Side-chain chemistry at a nanobody interface with an archaeal peroxiredoxin

How can a binder cover exposed nonpolar side chains while also satisfying the polar and charged groups among them? That is the problem posed by this mostly helical site on the peroxiredoxin of Candidatus Bathyarchaeota archaeon.

The target sequence is: MNILFAVSSPRILVHLMGMVRAAKDRGHEVVIFFNEESVKLLTQYPMLTELDVEMLACQTTCTYLGIEEKDLIPGARMTSMAEMVMLIEEKERTLFLG

The starting binder, a nanobody (VHH), is: QVQLVESGGALVQPGGSLRLSCAASGFTGRVLQMSWYRQAPGKEREWVAAISGRSGYESYEDSVKGRFTISRDDARNTVYLQMNSLKPEDTAVYYCARLVLDGDQLYDYWGQGTQVTVSS

The two are predicted to dock like this:
Amino acid sequence: MNILFAVSSPRILVHLMGMVRAAKDRGHEVVIFFNEESVKLLTQYPMLTELDVEMLACQTTCTYLGIEEKDLIPGARMTSMAEMVMLIEEKERTLFLG
Amino acid sequence: QVQLVESGGALVQPGGSLRLSCAASGFTGRVLQMSWYRQAPGKEREWVAAISGRSGYESYEDSVKGRFTISRDDARNTVYLQMNSLKPEDTAVYYCARLVLDGDQLYDYWGQGTQVTVSS
């Protein structure tokens, strides 16, 4: 199963990690989209590189916060709301966290 | 029983260097990440650097890149912050933090801080 997690708050880090682990344990492909204040997780939490999942940061929010793509941890890249809409349509399940 | 103890803070001149240490004791569970934060008078606490618990990937706040280095000694359960080319704006109380997974719970532990003062 291909699963998209859409994250808008850094406060849900514990919940996100638990859900990602459970999905990967079941053999699902996981992508995480970070929006709003949660994009800061991708600069300050290098432990996220160890989840081994694709991580996408909202480009507009990163620009507003002064975050450049070079500041993101490995495995993270910037993307647009248009790509997020396409991912929602392509993935078998989308979970909104935040 | 669980403790993080920072040391190494001092008064130094601009351009100087310091090495901060953060010794950990009494921890169980898996260390996910170790971090340094700082808080200058009248300002909010800000993130400085972090190192992942397994891979050792290092991340730095922009204003300290190239000047500060985070490192760890797993045998001594200690994380370090080497600070070079210190500037007056680096003056702050420096805190170490440790993010730990124990069972299915995340715990965020903090030390009590060590004062760094950079003054000409």

All structures and all changes in binding described here are computed, and none has been checked by experiment. Residues are numbered sequentially along each chain, without an antibody numbering scheme. Each mutant is made from the running best, initially the starting binder, and compared with it.

Binder Tyr57, in CDR2, rests against target Pro46 and Pro74. What does Y57L do?

Prediction: The mutant is a better predicted binder and becomes the running best. Leu57 lies against target Thr49. A smaller aliphatic side chain may fit this spot more comfortably than an aromatic ring.

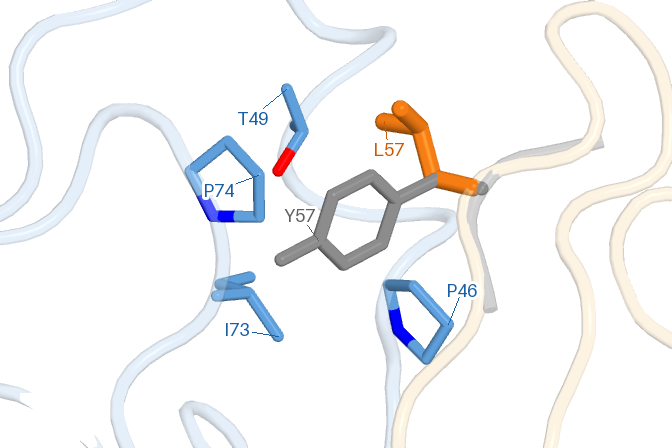
Y57L is shown with target Pro46, Thr49 and Pro74, the old side chain in gray, the new one in orange and target residues in blue. These views use one predicted model apiece and draw its polar contacts as dashes; the text counts only contacts that most of the models share.

Binder Ser52, in CDR2, touches target Pro46 and Met47 and hydrogen bonds to Glu50. How does S52Y fare?

Prediction: The edit is predicted to be very harmful and is dropped. No reliable bound arrangement emerges, so new contacts cannot be read. The ring probably needs more room than the serine's niche offers.

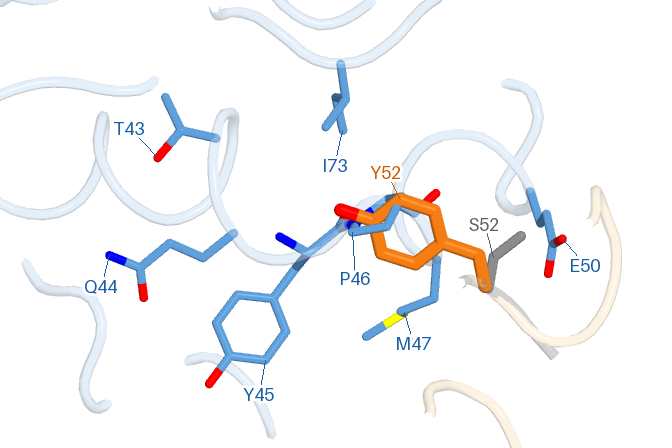
S52Y is overlaid on the earlier pose, near target Pro46, Met47 and Glu50.

Binder Leu57 contacts target Thr49. What follows from shortening it with L57V?

Prediction: This is predicted to be tolerated, with little change, and leucine stays. Val57 meets target Pro46 and Pro74, while binder Leu32 gains contact with target Met17. Since tyrosine touches the same prolines, aliphatic character may matter more than the exact partner.

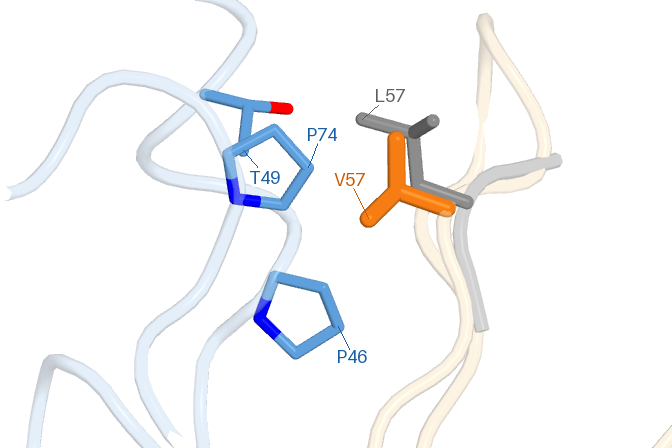
L57V is shown with target Pro46, Thr49 and Pro74.

Binder Asp104, in CDR3, has no consistent contact with the target. Does removing its charge with D104N matter?

Prediction: The edit is predicted to be harmless but brings no gain and is not kept. Asn104 also finds no lasting partner, which may explain the indifference, although binder Leu99 loses its contact with target Tyr45.

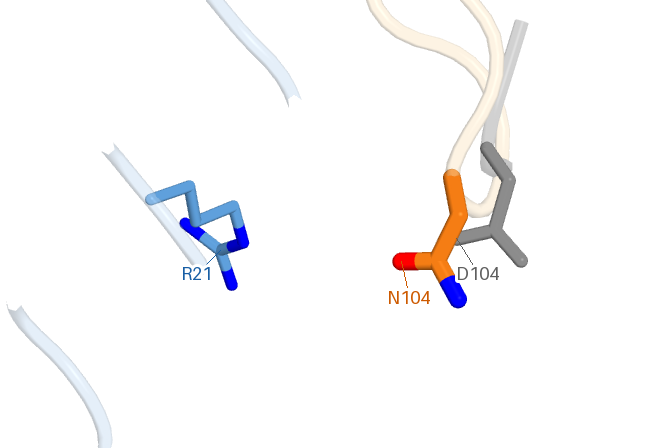
D104N is shown with target Arg21.

Binder Gly56, in CDR2, only grazes target Glu50. What is the effect of G56D?

Prediction: The mutant is a much poorer predicted binder and is set aside. Its placement on the target is uncertain. Aspartate may repel target Glu50, or the loop may need glycine's backbone freedom.

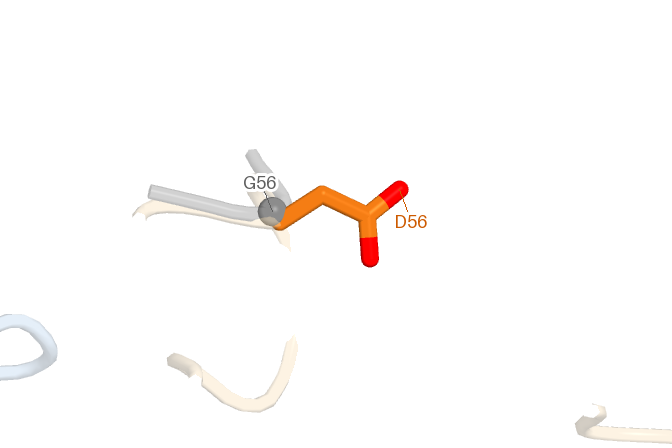
G56D is shown with no target residue near enough to draw.

Binder Gln33, in CDR1, hydrogen bonds to the backbone of target Gln44 and Met47 and lies against Tyr45, Pro46 and Met47. What happens with Q33E?

Prediction: The edit is predicted to be severely damaging, and glutamine stays. No convincing complex is modelled. Glutamate has nearly the same shape but lacks the amide's hydrogen bond donor, so it would probably leave an unsatisfied charge against the target backbone.

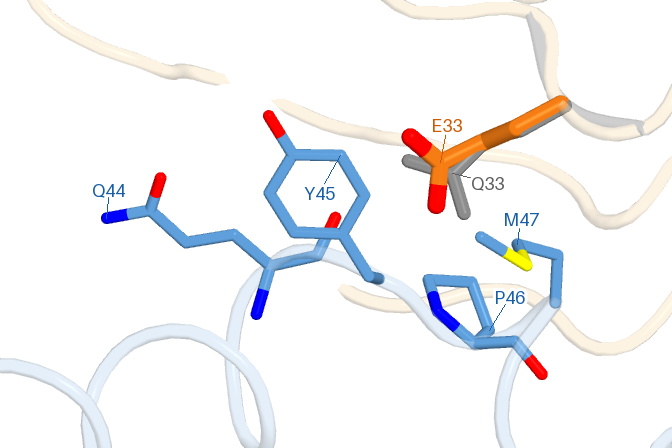
Q33E is overlaid on the earlier pose, beside target Gln44, Tyr45, Pro46 and Met47.

Binder Leu106, in CDR3, makes nonpolar contact with target Val14 and Met17. How does L106D compare?

Prediction: It is predicted to be advantageous and joins the running best. Asp106 still touches target Val14 and forms a salt bridge with Arg21. Binder Tyr37 gains a hydrogen bond to target Tyr45, binder Leu101 settles against target Arg21, and binder Leu99 slips away from Tyr45. Pairing with the arginine plausibly outweighs the lost nonpolar surface.

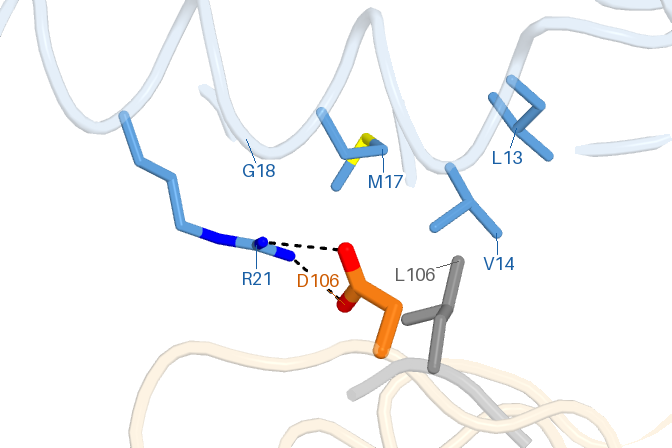
L106D is shown with target Val14, Met17 and Arg21.

Back in CDR2, binder Leu57 sits against target Thr49. What does L57D bring?

Prediction: A far poorer predicted binder results, so leucine remains. The mutant has no dependable docked position. A carboxylate is probably costly to strip of water here, near the target's prolines and without an evident positive partner.

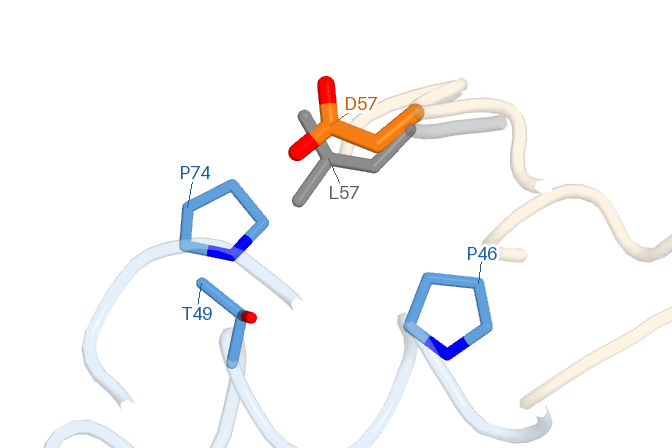
L57D is overlaid on the earlier pose, with target Pro46, Thr49 and Pro74.

Binder Ala50, in CDR2, puts its methyl group against target Pro46. What comes of A50K?

Prediction: The edit is predicted to be highly damaging and is discarded. The complex cannot be modelled with confidence. A long, charged side chain likely has nowhere to go where the chains approach so closely.

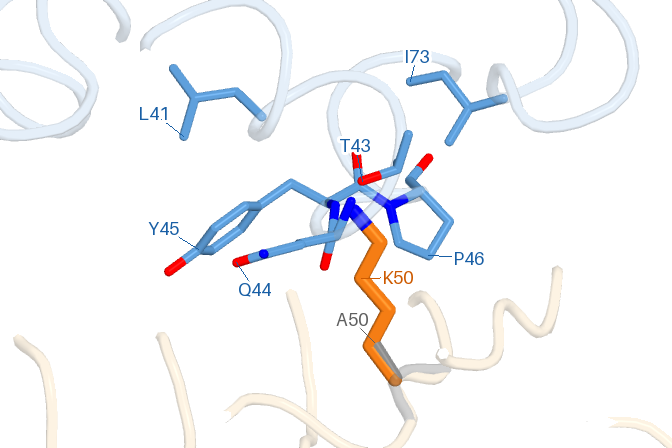
A50K is overlaid on the earlier pose, near target Thr43, Gln44, Tyr45 and Pro46.

What if the same binder alanine, against target Pro46, takes a nonpolar replacement through A50V?

Prediction: This too is predicted to be very harmful, and alanine stays. Again there is no trustworthy bound structure. Because valine adds no charge, size looks like the constraint common to both replacements.

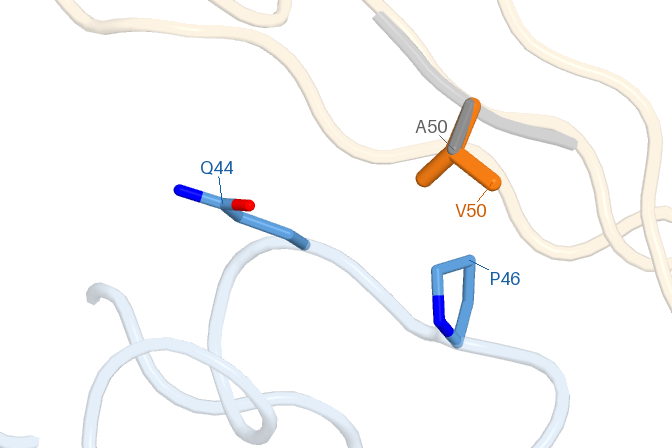
A50V is overlaid on the earlier pose, beside target Gln44 and Pro46.

Binder Ser52 still contacts target Pro46 and Met47 and hydrogen bonds to Glu50. How does S52H turn out?

Prediction: The mutant is a much poorer predicted binder and is not kept. Its binding geometry is unresolved. Histidine can donate a hydrogen bond, but like tyrosine it is probably too bulky to stand in for serine.

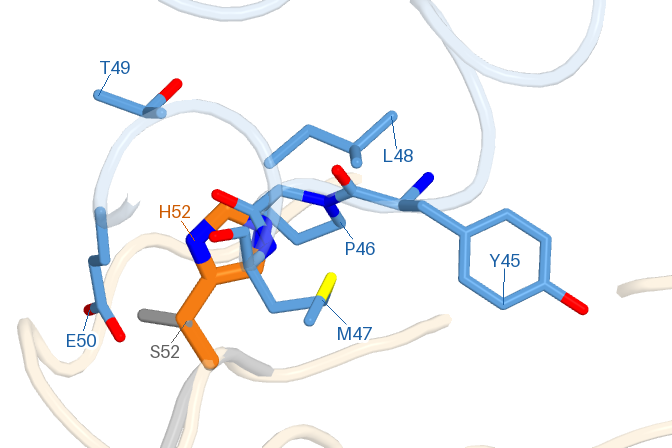
S52H is overlaid on the earlier pose, with target Pro46, Met47 and Glu50.

Binder Leu99, in CDR3, now only brushes target Tyr45 and Met47. What does L99Y do?

Prediction: The edit is predicted to be helpful and is carried forward. Tyr99 lies against target Leu13, Val14 and Met47. Binder Ser52 loses contact with target Met47, and binder Arg54 loses a salt bridge to target Asp52. The ring seems to repay these losses by covering a nonpolar patch that leucine hardly reaches.

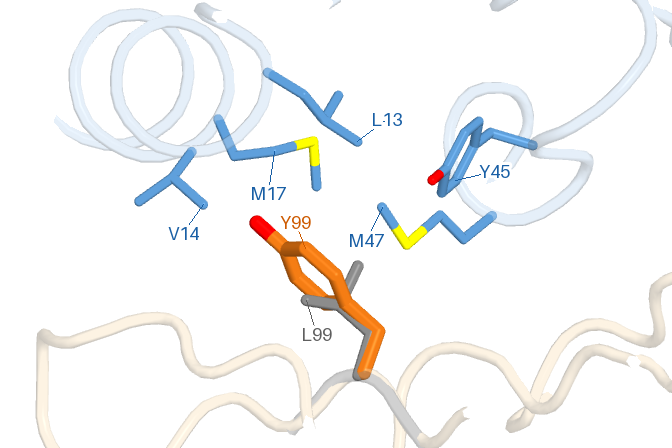
L99Y is shown with target Leu13, Val14, Tyr45 and Met47.

Binder Leu32, in CDR1, leans on target Met47. What is expected of L32V?

Prediction: It is predicted to be strongly damaging, and leucine is retained. Val32 still touches Met47, but binder Ser55 loses its backbone hydrogen bond to target Glu50, and binder Tyr99 leaves target Leu13. The shorter, beta-branched side chain may alter how the neighboring loops sit.

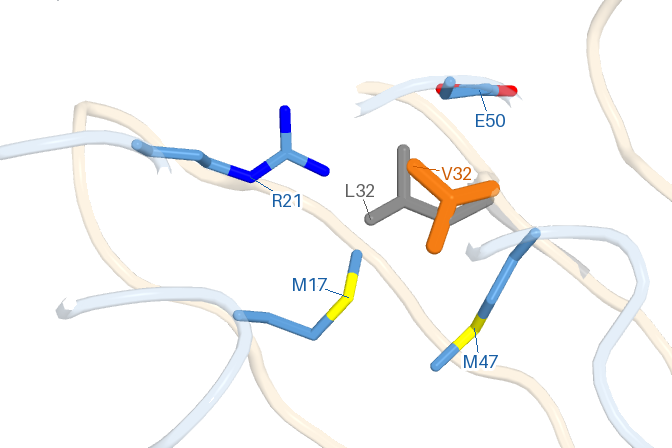
L32V is shown with target Met17, Arg21, Met47 and Glu50.

Binder Ser55, in CDR2, hydrogen bonds to target Glu50 through both backbone and side chain. What about S55T?

Prediction: The edit is predicted to be tolerated, with no clear advantage, so serine stays. Thr55 holds no persistent contact with the target. The contacts do not explain why losing these bonds costs so little.

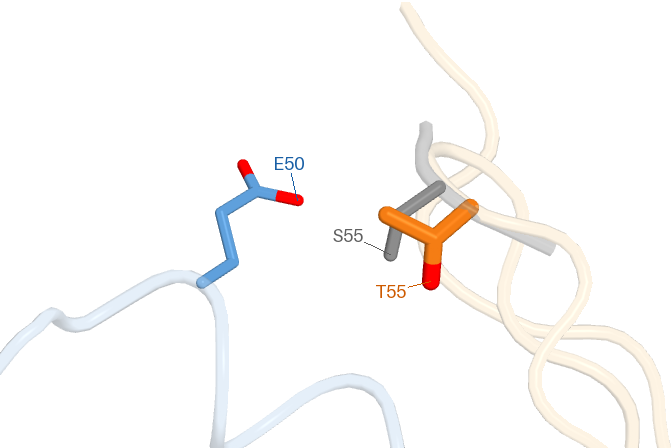
S55T is shown with target Glu50.

Binder Ile51, in CDR2, makes only glancing contact with target Pro46. How does I51W fare?

Prediction: This is a far poorer predicted binder and is dropped. Trp51 has no stable target contact. Binder Ser55 loses its hydrogen bonds to target Glu50, and binder Leu57 leaves target Thr49. Binder Tyr99 gains packing and a hydrogen bond with target Tyr45, but binder Arg30 approaches the like-charged target Arg21. The large indole may act indirectly, by distorting CDR2.

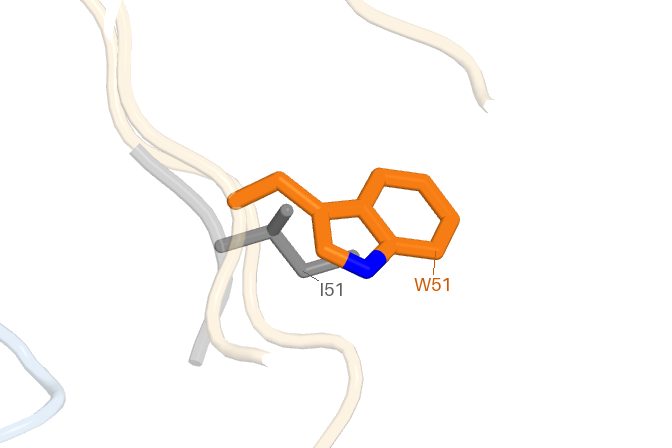
I51W is shown with no target residue within drawing range.

Binder Ser59, in CDR2, hydrogen bonds to the backbone of target Thr43 and touches Pro46. What follows from S59F?

Prediction: The edit is predicted to be very harmful and is not adopted. No well-defined complex emerges. Phenylalanine removes the hydroxyl and probably crowds the target backbone as well.

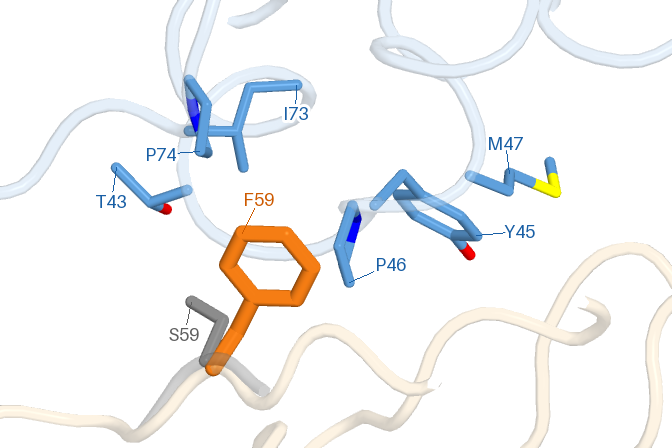
S59F is overlaid on the earlier pose, near target Thr43, Pro46 and Pro74.

Binder Arg54, in CDR2, lies against target Glu50. What does R54K change?

Prediction: It is predicted to be harmless, leaving the running best as it is. Lys54 keeps that contact and adds a backbone hydrogen bond to Glu50. Either long, positive side chain appears to suit this acidic neighbor.

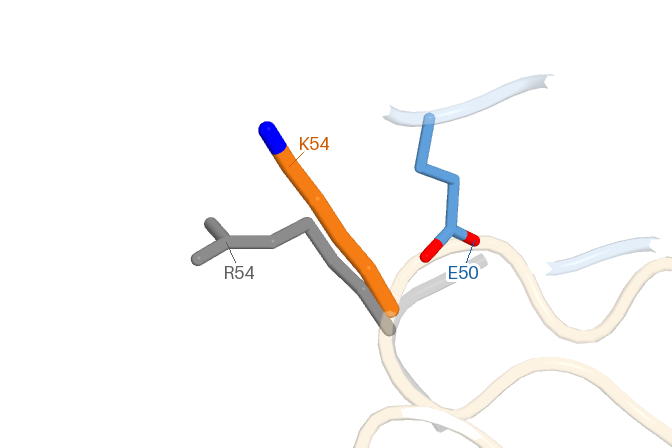
R54K is shown with target Glu50.

Binder Ser52 now touches target Pro46 and hydrogen bonds to Glu50. What is the effect of S52V?

Prediction: The edit is predicted to be severely damaging, and serine remains. Val52 contacts target Pro46, Met47 and Glu50, but its side chain cannot hydrogen bond. Binder Ser55 also loses its bonds to Glu50, while binder Leu57 gains contact with target Pro46. Together with tyrosine and histidine, this suggests that the position needs both small size and a well-placed hydroxyl.

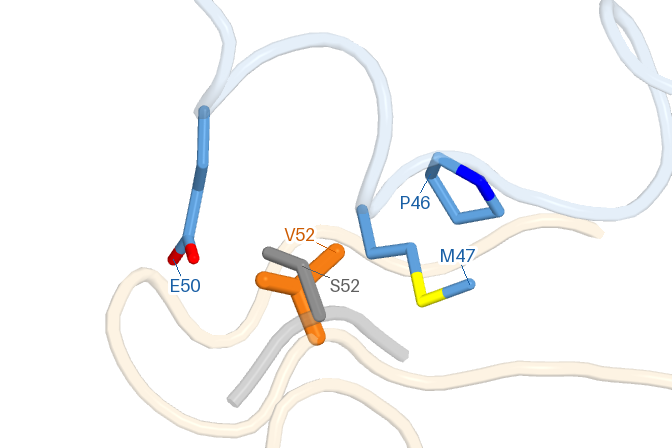
S52V is shown with target Pro46, Met47 and Glu50.

The best design of the series carries Y57L+L99Y+L106D. It is a far better predicted binder than the start, and its interface is modelled with moderate confidence.

Its sequence is: QVQLVESGGALVQPGGSLRLSCAASGFTGRVLQMSWYRQAPGKEREWVAAISGRSGLESYEDSVKGRFTISRDDARNTVYLQMNSLKPEDTAVYYCARYVLDGDQDYDYWGQGTQVTVSS

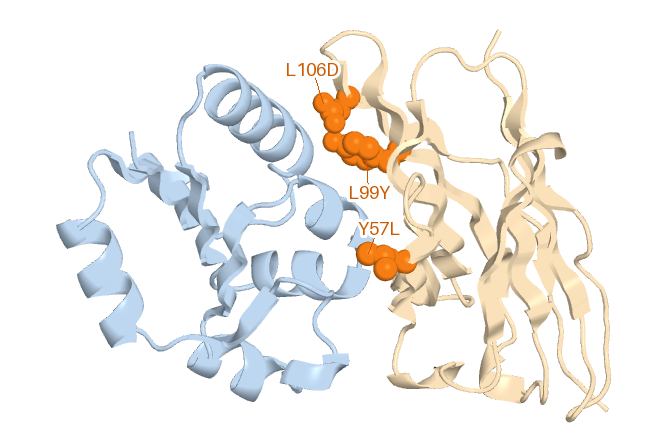
The whole complex is shown with the target in pale blue, the binder in pale orange and the side chains of Y57L+L99Y+L106D as orange spheres.

The predictions favor a close fit around the target stretch from Thr43 to Glu50. On the binder, that means a neutral amide at Gln33 to bond with the target backbone, a small Ala50 against target Pro46, and compact hydroxyl side chains at Ser52 and Ser59 for target Glu50 and Thr43, respectively. Around this center, they favor binder Leu32 against target Met47, leucine or valine at binder position 57, Tyr99 over the target's Leu13, Val14 and Met47, and binder Asp106 paired with target Arg21.

Conservative edits at binder positions 54, 55 and 104 make little predicted difference. The predictions disfavor added bulk at binder positions 50, 51, 52 and 59, shortening Leu32 to valine, and acidic side chains at 33, 56 and 57. Among these mutants, a new negative charge is favored only where the target offers a positive partner.